Q: What surface does the binder cover? The target is a DUF7296 domain-containing protein from Paracoccus sulfuroxidans, and the binder is a nanobody.

Target: MMFYTFNQNNTGGAFDLTEALTHFVIVEAESADEANAKLIALGGYFDGCSIGRDCWCCGDRWYPAREGEGSDAPEVYDRHPRDYDAGEYSKRWMPAGKEIVVHHEGKPAEWF

Starting nanobody: EVQLVESGGGLVQAGGSLRLSCVASGITLSLDTMAWYRQPPGNERDWVATIYKTVPVYADSVKGRFTVSRDNAKNTLYLQMNSLEPEDTATYYCWDYRRRIWGQGTLVTVSS

Here is the predicted structure of the unmutated complex.
Amino acid sequence: MMFYTFNQNNTGGAFDLTEALTHFVIVEAESADEANAKLIALGGYFDGCSIGRDCWCCGDRWYPAREGEGSDAPEVYDRHPRDYDAGEYSKRWMPAGKEIVVHHEGKPAEWF
Amino acid sequence: EVQLVESGGGLVQAGGSLRLSCVASGITLSLDTMAWYRQPPGNERDWVATIYKTVPVYADSVKGRFTVSRDNAKNTLYLQMNSLEPEDTATYYCWDYRRRIWGQGTLVTVSS
Repeated sequence: MMFYTFNQNNTGGAFDLTEALTHFVIVEAESADEANAKLIALGGYFDGCSIGRDCWCCGDRWYPAREGEGSDAPEVYDRHPRDYDAGEYSKRWMPAGKEIVVHHEGKPAEWF
Repeated sequence: EVQLVESGGGLVQAGGSLRLSCVASGITLSLDTMAWYRQPPGNERDWVATIYKTVPVYADSVKGRFTVSRDNAKNTLYLQMNSLEPEDTATYYCWDYRRRIWGQGTLVTVSS
């Protein structure tokens, strides 16, 4: 099992925030394709411009993970989510303390 | 014209099995992202499973009991449902992610 990080773009000037989807979404999976399937199941989507969900001027909100991008632990820019200060990644349109979510296999999700 | 048609639903005793089919016309399903959802009576539509390329992912409530597969020769997506429980009673829908279309649904009733 590896961890795959999805960094959503703020397409249209905002992040698409739900309980399951934050600025950085990390999923535990056995492969990049499994991670991609899990992101879709959580409410994400790929090829947003091509399918009419995202504006071409802003680009796709989500990009699929590639093989080899997995890590042994949850990481955003090579640091565990627990190691970030709360305000370090805050944006004016994103709630404090909900910048990162980790979806574990067989365990409850964790928010940071 | 693009259509998804589900079939294979019916009345089954708890512990039994059913195989649902979703036949597509007007598109080729081979690597399309597809999903199964279900709507229990009087409730919201719940996610059941997604297949991304060849990789399926499942809701926790159905893992180990349900299996998604494809038959490219028949342009058909399957949901094999084993060890059925009364809580699985619902109308089951297939969903094409790219085209954002639903099938008409097929009713599964599991009696205790």

A: It covers the target's helix from D33 to A41, acidic at one end and hydrophobic at the other, plus nearby F46, I51, R53 and E105. Numbering runs sequentially along each chain. Structures and outcomes alike are computed, not measured. Each variant makes swaps in the binder and is compared with the baseline, the best design so far.

Q: In CDR2, T50 grazes the target's I40 and A41, Y52 lies against D33, N36, A37, I40 and F46, and V55 meets D33 and E34. Do T50S, Y52I and V55S leave binding unchanged?

A: No, predicted binding drops sharply, with no reliable pose. All three side chains shrink, probably leaving the helix poorly covered.

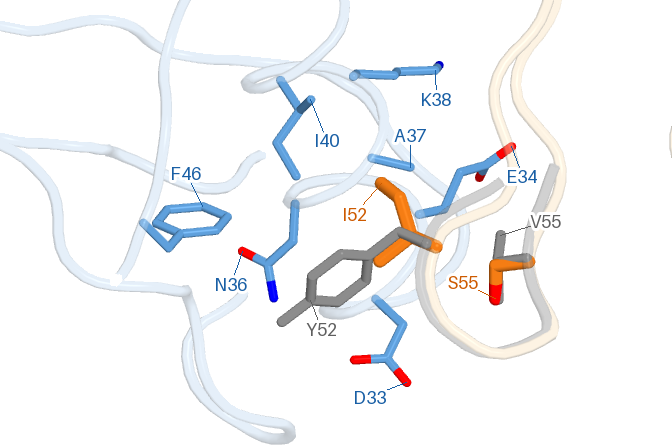
Y52I and V55S laid onto the baseline pose near the target's D33, A37 and I40, with old side chains gray, new ones orange and target residues blue. Each close-up shows one of several predicted models, with close polar atoms joined by dashes; the text follows the consensus of the predictions, so the two can differ.

Q: V57 rests on the target's A37, and CDR3's Y97 on I40. With V57I and Y97F, should we expect improvement?

A: No, expect a decline. The pose is uncertain, so the cause is unclear, though isoleucine adds bulk and phenylalanine loses a hydroxyl.

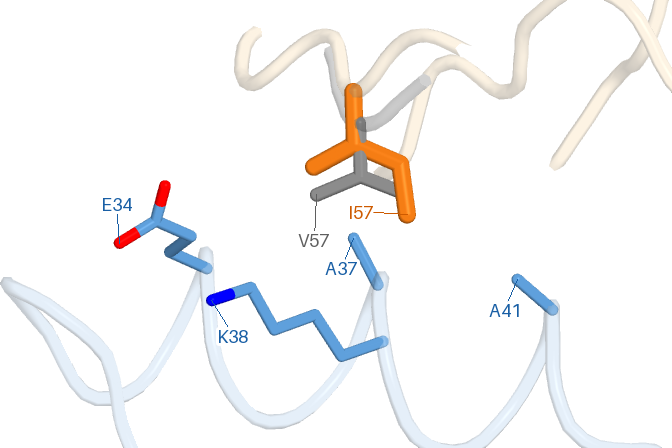
V57I near the target's A37 and K38.

Q: CDR1's T33 touches the target's I40, as does Y97, while CDR3's R100 lies against the target's R53. Will the target be bound less tightly after T33R, Y97F and R100K?

A: Yes, far less tightly in the prediction, and no convincing pose emerges. A long, charged arginine may suit hydrophobic I40 poorly.

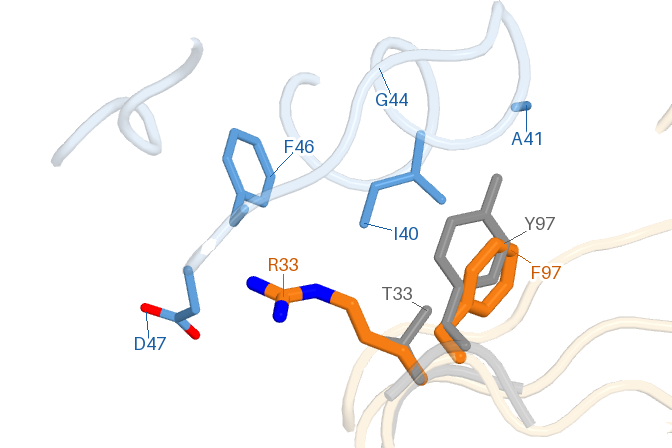
T33R and Y97F laid onto the baseline pose near the target's I40 and F46.

Q: S30 and D32 in CDR1 make no steady target contact. How do S30N and D32E alter the interaction?

A: The modelled interaction is enhanced, and both swaps enter the baseline. Neither new residue holds the target, but Y97 gains contact with the target's Y45, and R100 stops pressing on its R53. The effect may be indirect, through loop shape.

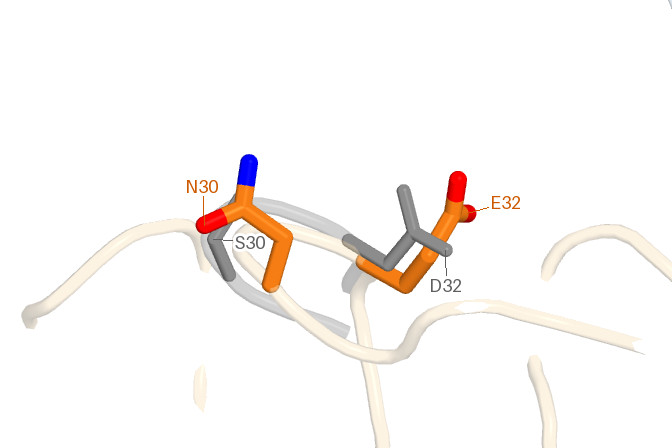
S30N and D32E, with no target residue close enough to draw.

Q: T33 and Y52 share the target's I40, and R100 sits near its like-charged R53. Briefly, how do T33D, Y52F and R100Y change binding?

A: They severely erode predicted binding, leaving no trustworthy pose. Charge beside I40, or the loss of Y52's hydroxyl, may outweigh any relief from repulsion.

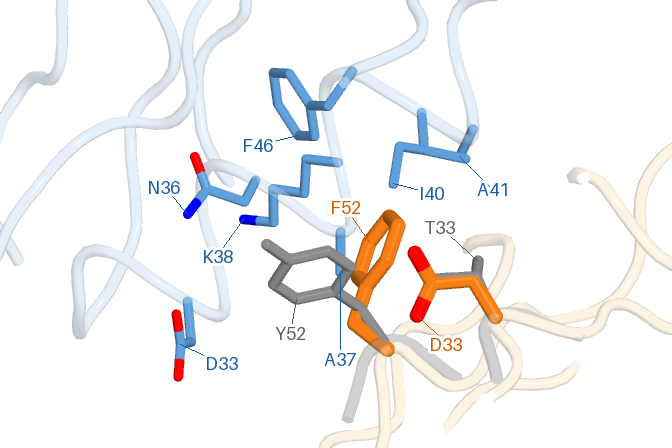
Y52F and T33D laid onto the baseline pose near the target's N36 and I40.

Q: The binder's K53 forms a salt bridge with the target's D33, beside V55. Do K53G and V55H leave binding unchanged?

A: No, computed binding falls steeply, without a settled pose. Glycine cannot make that bridge, and histidine may crowd the helix.

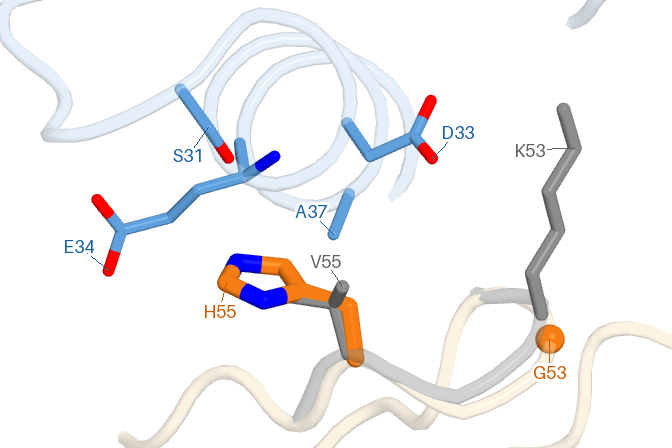
V55H and K53G laid onto the baseline pose near the target's D33 and E34.

Q: T33 touches the target's I40, while CDR3's R98 pairs with D47 and leans on I51. If we introduce T33I and R98L, should the binder improve?

A: No, a decline is expected. The new residues still meet I40 and I51, and R100 presses on the target's R53 again. The salt bridge to D47 is gone, a likely cost.

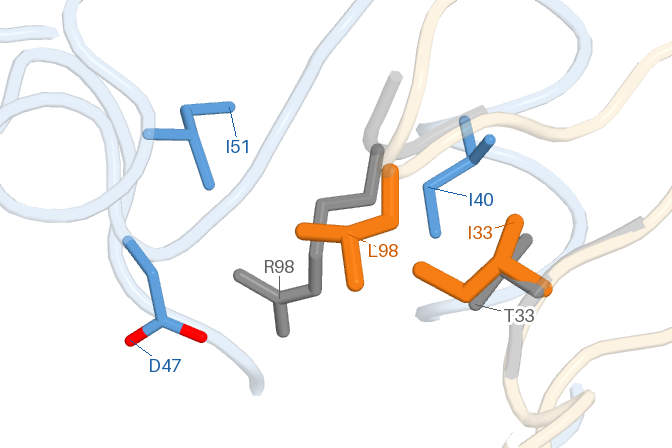
R98L and T33I near the target's I40, D47 and I51.

Q: V57 contacts the target's A37 and K38, R98 holds D47 and I51, and R100 neighbours the target's R53. Is binding less tight after V57T, R98N and R100F?

A: Yes, it is predicted to be much weaker, with no dependable pose. Asparagine lacks arginine's charge and reach, and threonine makes a hydrophobic contact more polar, so either could contribute.

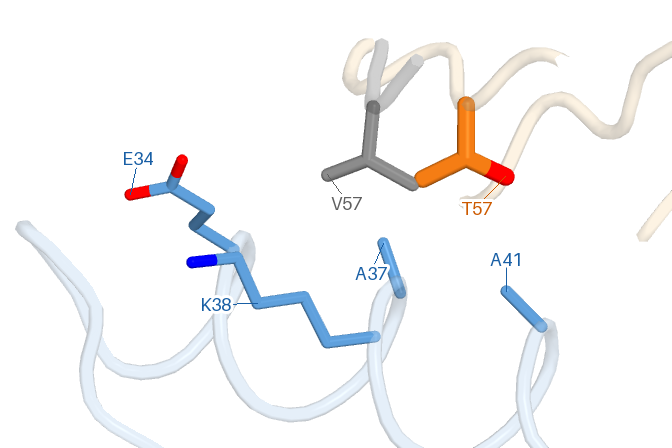
V57T near the target's A37 and K38.

Q: Y52 spans the target's helix and F46, and Y97 covers I40 and Y45. What do Y52W and Y97L do to the interaction?

A: The modelled interaction is greatly diminished, and the binder's placement is uncertain. Tryptophan may not fit the tyrosine's space, while leucine gives up a ring and a polar group.

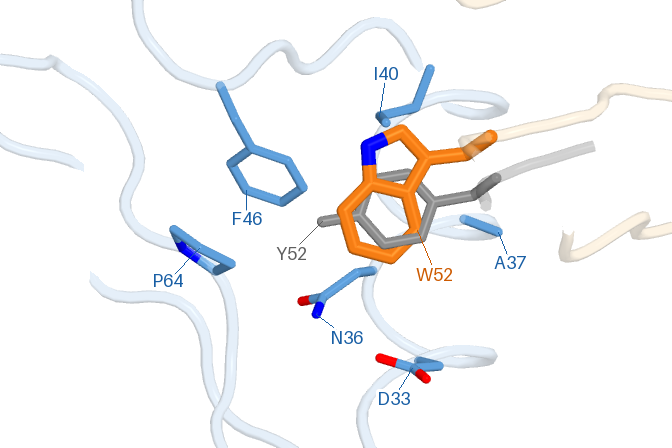
Y52W near the target's N36, I40 and F46.

Q: T33 sits on the target's I40, and K53 reaches toward its D33. How do T33F and K53N change binding?

A: They erode predicted binding heavily, and no clear pose results. A bulky ring beside I40 and a lost positive charge are both plausible causes.

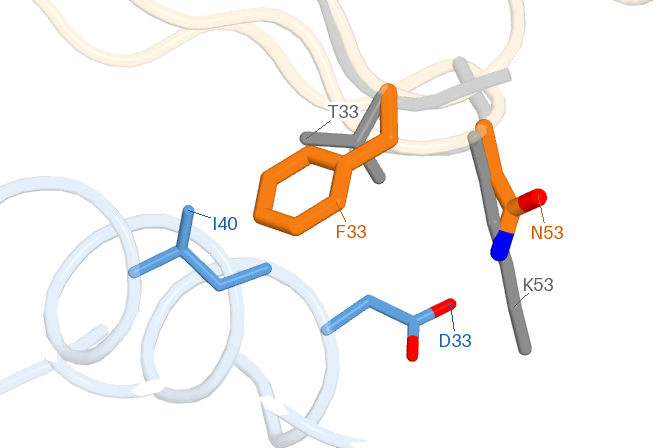
T33F and K53N laid onto the baseline pose near the target's D33 and I40.

Q: CDR1's L29 has no steady target contact, while Y97 lies on the target's I40 and Y45. Do L29A and Y97H leave binding unchanged?

A: No, predicted binding goes up, and both swaps carry forward. A29 stays off the target. H97 keeps I40 and trades the Y45 contact for a hydrogen bond to the backbone of G44, while R100 rests on the target's R53 again. The new bond may explain the gain, though neither swap is tried alone.

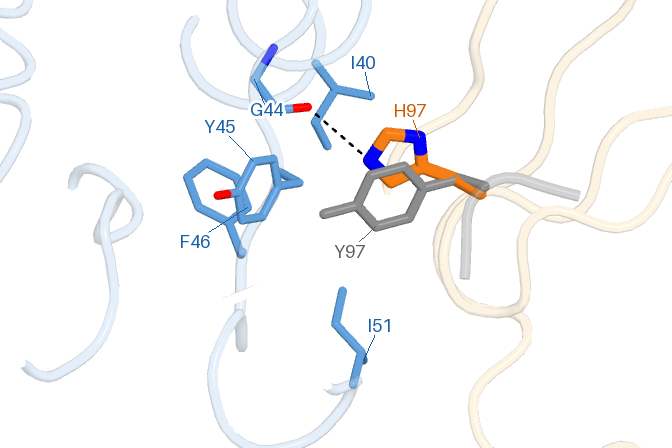
Y97H near the target's I40, G44 and Y45.

Q: T33 and Y52 both contact the target's I40, with Y52 reaching along the helix. Should we expect improvement from T33L and Y52P?

A: No, expect a large decline, with no credible pose. Proline removes the broad aromatic surface and may distort CDR2.

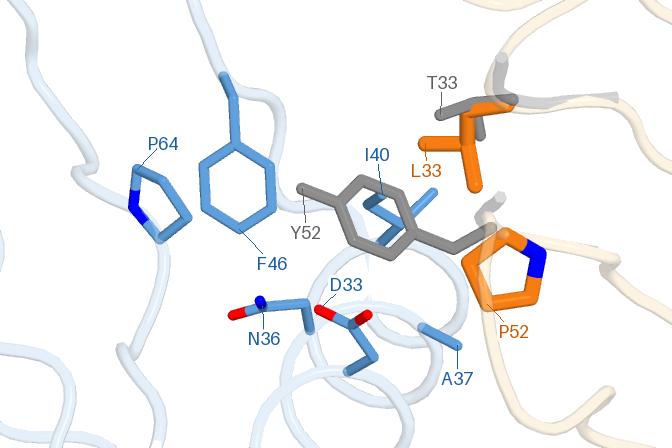
Y52P and T33L laid onto the baseline pose near the target's A37, I40 and F46.

Q: V55 touches the target's D33 and E34, H97 engages I40 and G44, and R100 meets the target's R53. Is the target held less tightly after V55I, H97D and R100N?

A: Yes, much less tightly, as modelled. I55 keeps its contacts, but D97 only brushes the target's I40, Y45 and R53, and N100 has no steady partner. CDR3 probably loses much of its grip.

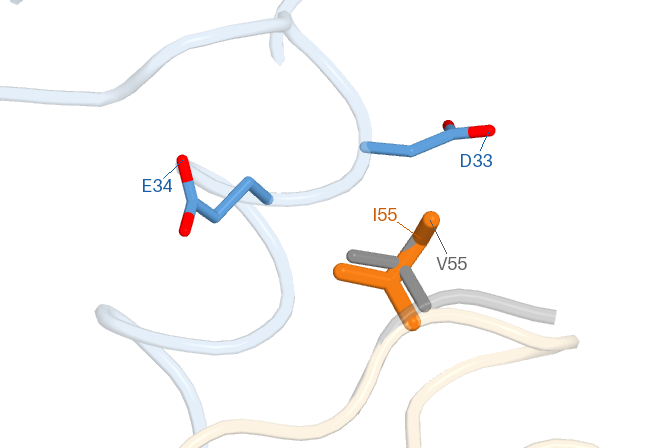
V55I near the target's D33 and E34.

Q: K53 now only grazes the target's D33, T54 has no steady contact, and V55 meets D33 and E34. How do K53R, T54D and V55A alter the interaction?

A: The computed interaction is enhanced, and all three join the baseline. The binder's R53 forms a salt bridge with D33, A55 keeps both contacts, and D54 makes no lasting one. Arginine's reach may help, but the swaps share the credit.

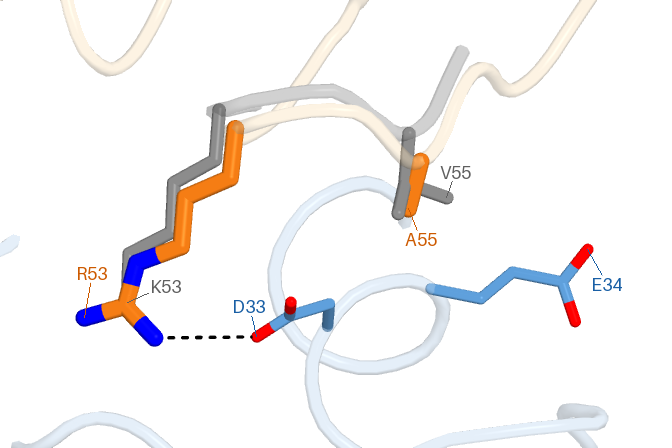
V55A and K53R near the target's D33 and E34.

Q: T33 and T50 both rest on the target's I40. Briefly, how do T33F and T50V change binding?

A: They strongly erode predicted binding. V50 touches A37, I40 and A41, and the binder's R53 packs against D33, but F33 finds no steady partner. Y52 loses I40, H97 its bond to G44, and R98 loses I51, suggesting that the ring unseats the interface.

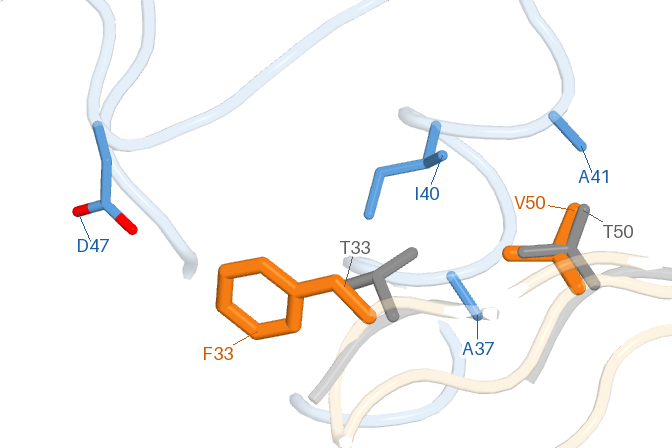
T50V and T33F near the target's A37, I40 and A41.

Q: A55 touches the target's D33 and E34, and R98 holds D47 and I51. Do A55G and R98H leave binding unchanged?

A: No, modelled binding goes far down, with no firm pose. Glycine has no side chain to pack, and the shorter, mostly neutral histidine is probably a poor partner for D47.

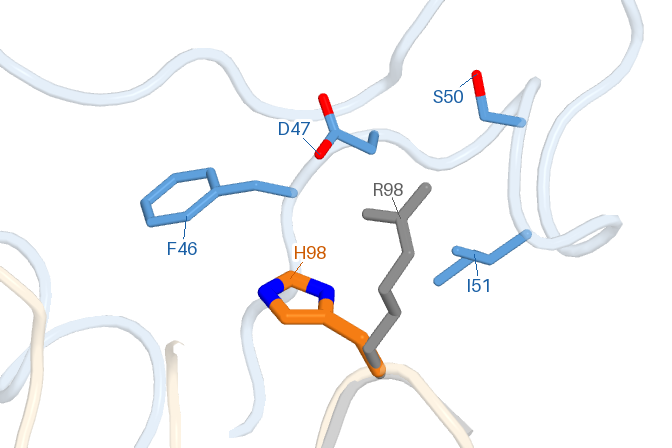
R98H laid onto the baseline pose near the target's D47 and I51.

Q: T50 contacts the target's I40, R98 its D47 and I51, and R100 lies near its R53. Should we expect T50L, R98L and R100K to improve the binder?

A: No, expect a decline. L50 adds A37 and L98 keeps I51, but the D47 bridge disappears, and K100 presses a positive charge against the target's R53. The electrostatics probably outweigh the added packing.

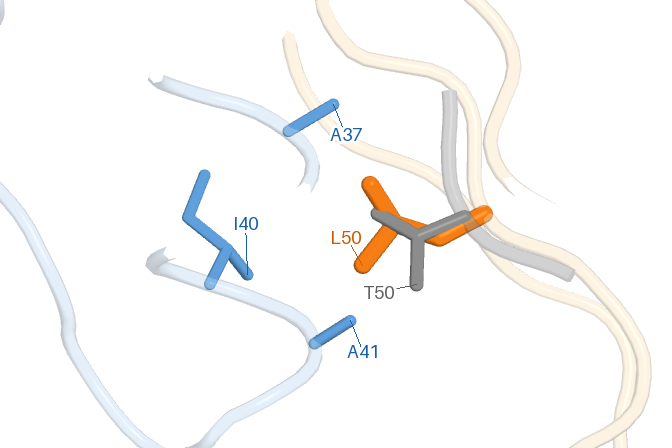
T50L near the target's A37, I40 and A41.

Q: CDR2's P56 skims the target's E34, and R100 remains near its R53. Will binding be less tight after P56M and R100F?

A: Yes, it is predicted to be less tight. M56 makes no steady contact, and F100 lies against the target's R53. H97 now packs on F46 and bonds to its backbone instead of G44's. These contacts do not clearly explain the decline, though losing proline may loosen CDR2.

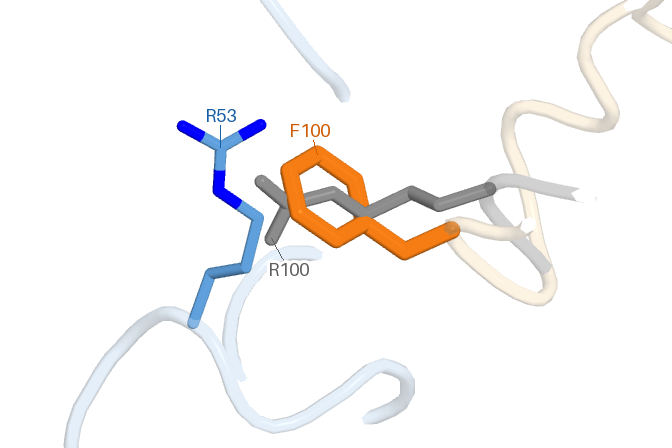
R100F near the target's R53.

Q: Which design comes out best?

A: The one carrying L29A, S30N, D32E, K53R, T54D, V55A and Y97H. It is predicted to bind far better than the start, with moderate confidence in its interface.

Final nanobody: EVQLVESGGGLVQAGGSLRLSCVASGITANLETMAWYRQPPGNERDWVATIYRDAPVYADSVKGRFTVSRDNAKNTLYLQMNSLEPEDTATYYCWDHRRRIWGQGTLVTVSS

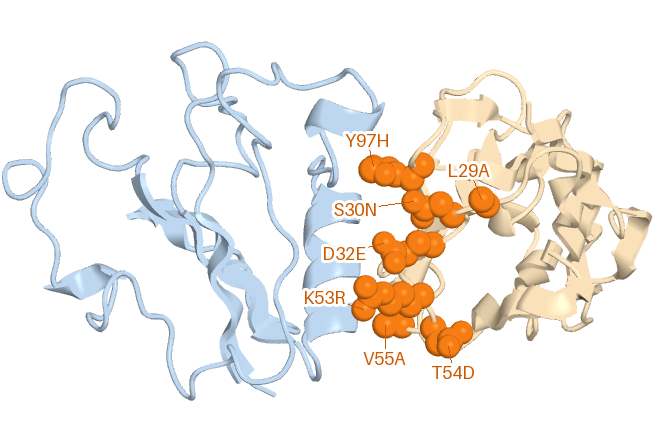
The final complex, with the target pale blue, the binder pale orange and changed side chains as orange spheres.

Q: What does this target want from a binder?

A: The predictions favor close packing along its helix. The binder's Y52 covers the most ground, T33 and T50 meet I40, framework W47 meets A41, V57 meets A37 and K38, and a small alanine suffices at 55. At 97 they favor histidine, which covers I40 and Y45 while hydrogen bonding to G44's backbone.

They also favor positive side chains facing the target's acids: binder R53 for D33, R98 for D47, and framework K63 for E105.

They argue against bulk or charge at binder position 33, replacing Y52, or removing R98's charge. Even R100, despite its like-charged neighbour, is never replaced in an improved variant. Because swaps always come in groups, these preferences remain inferences.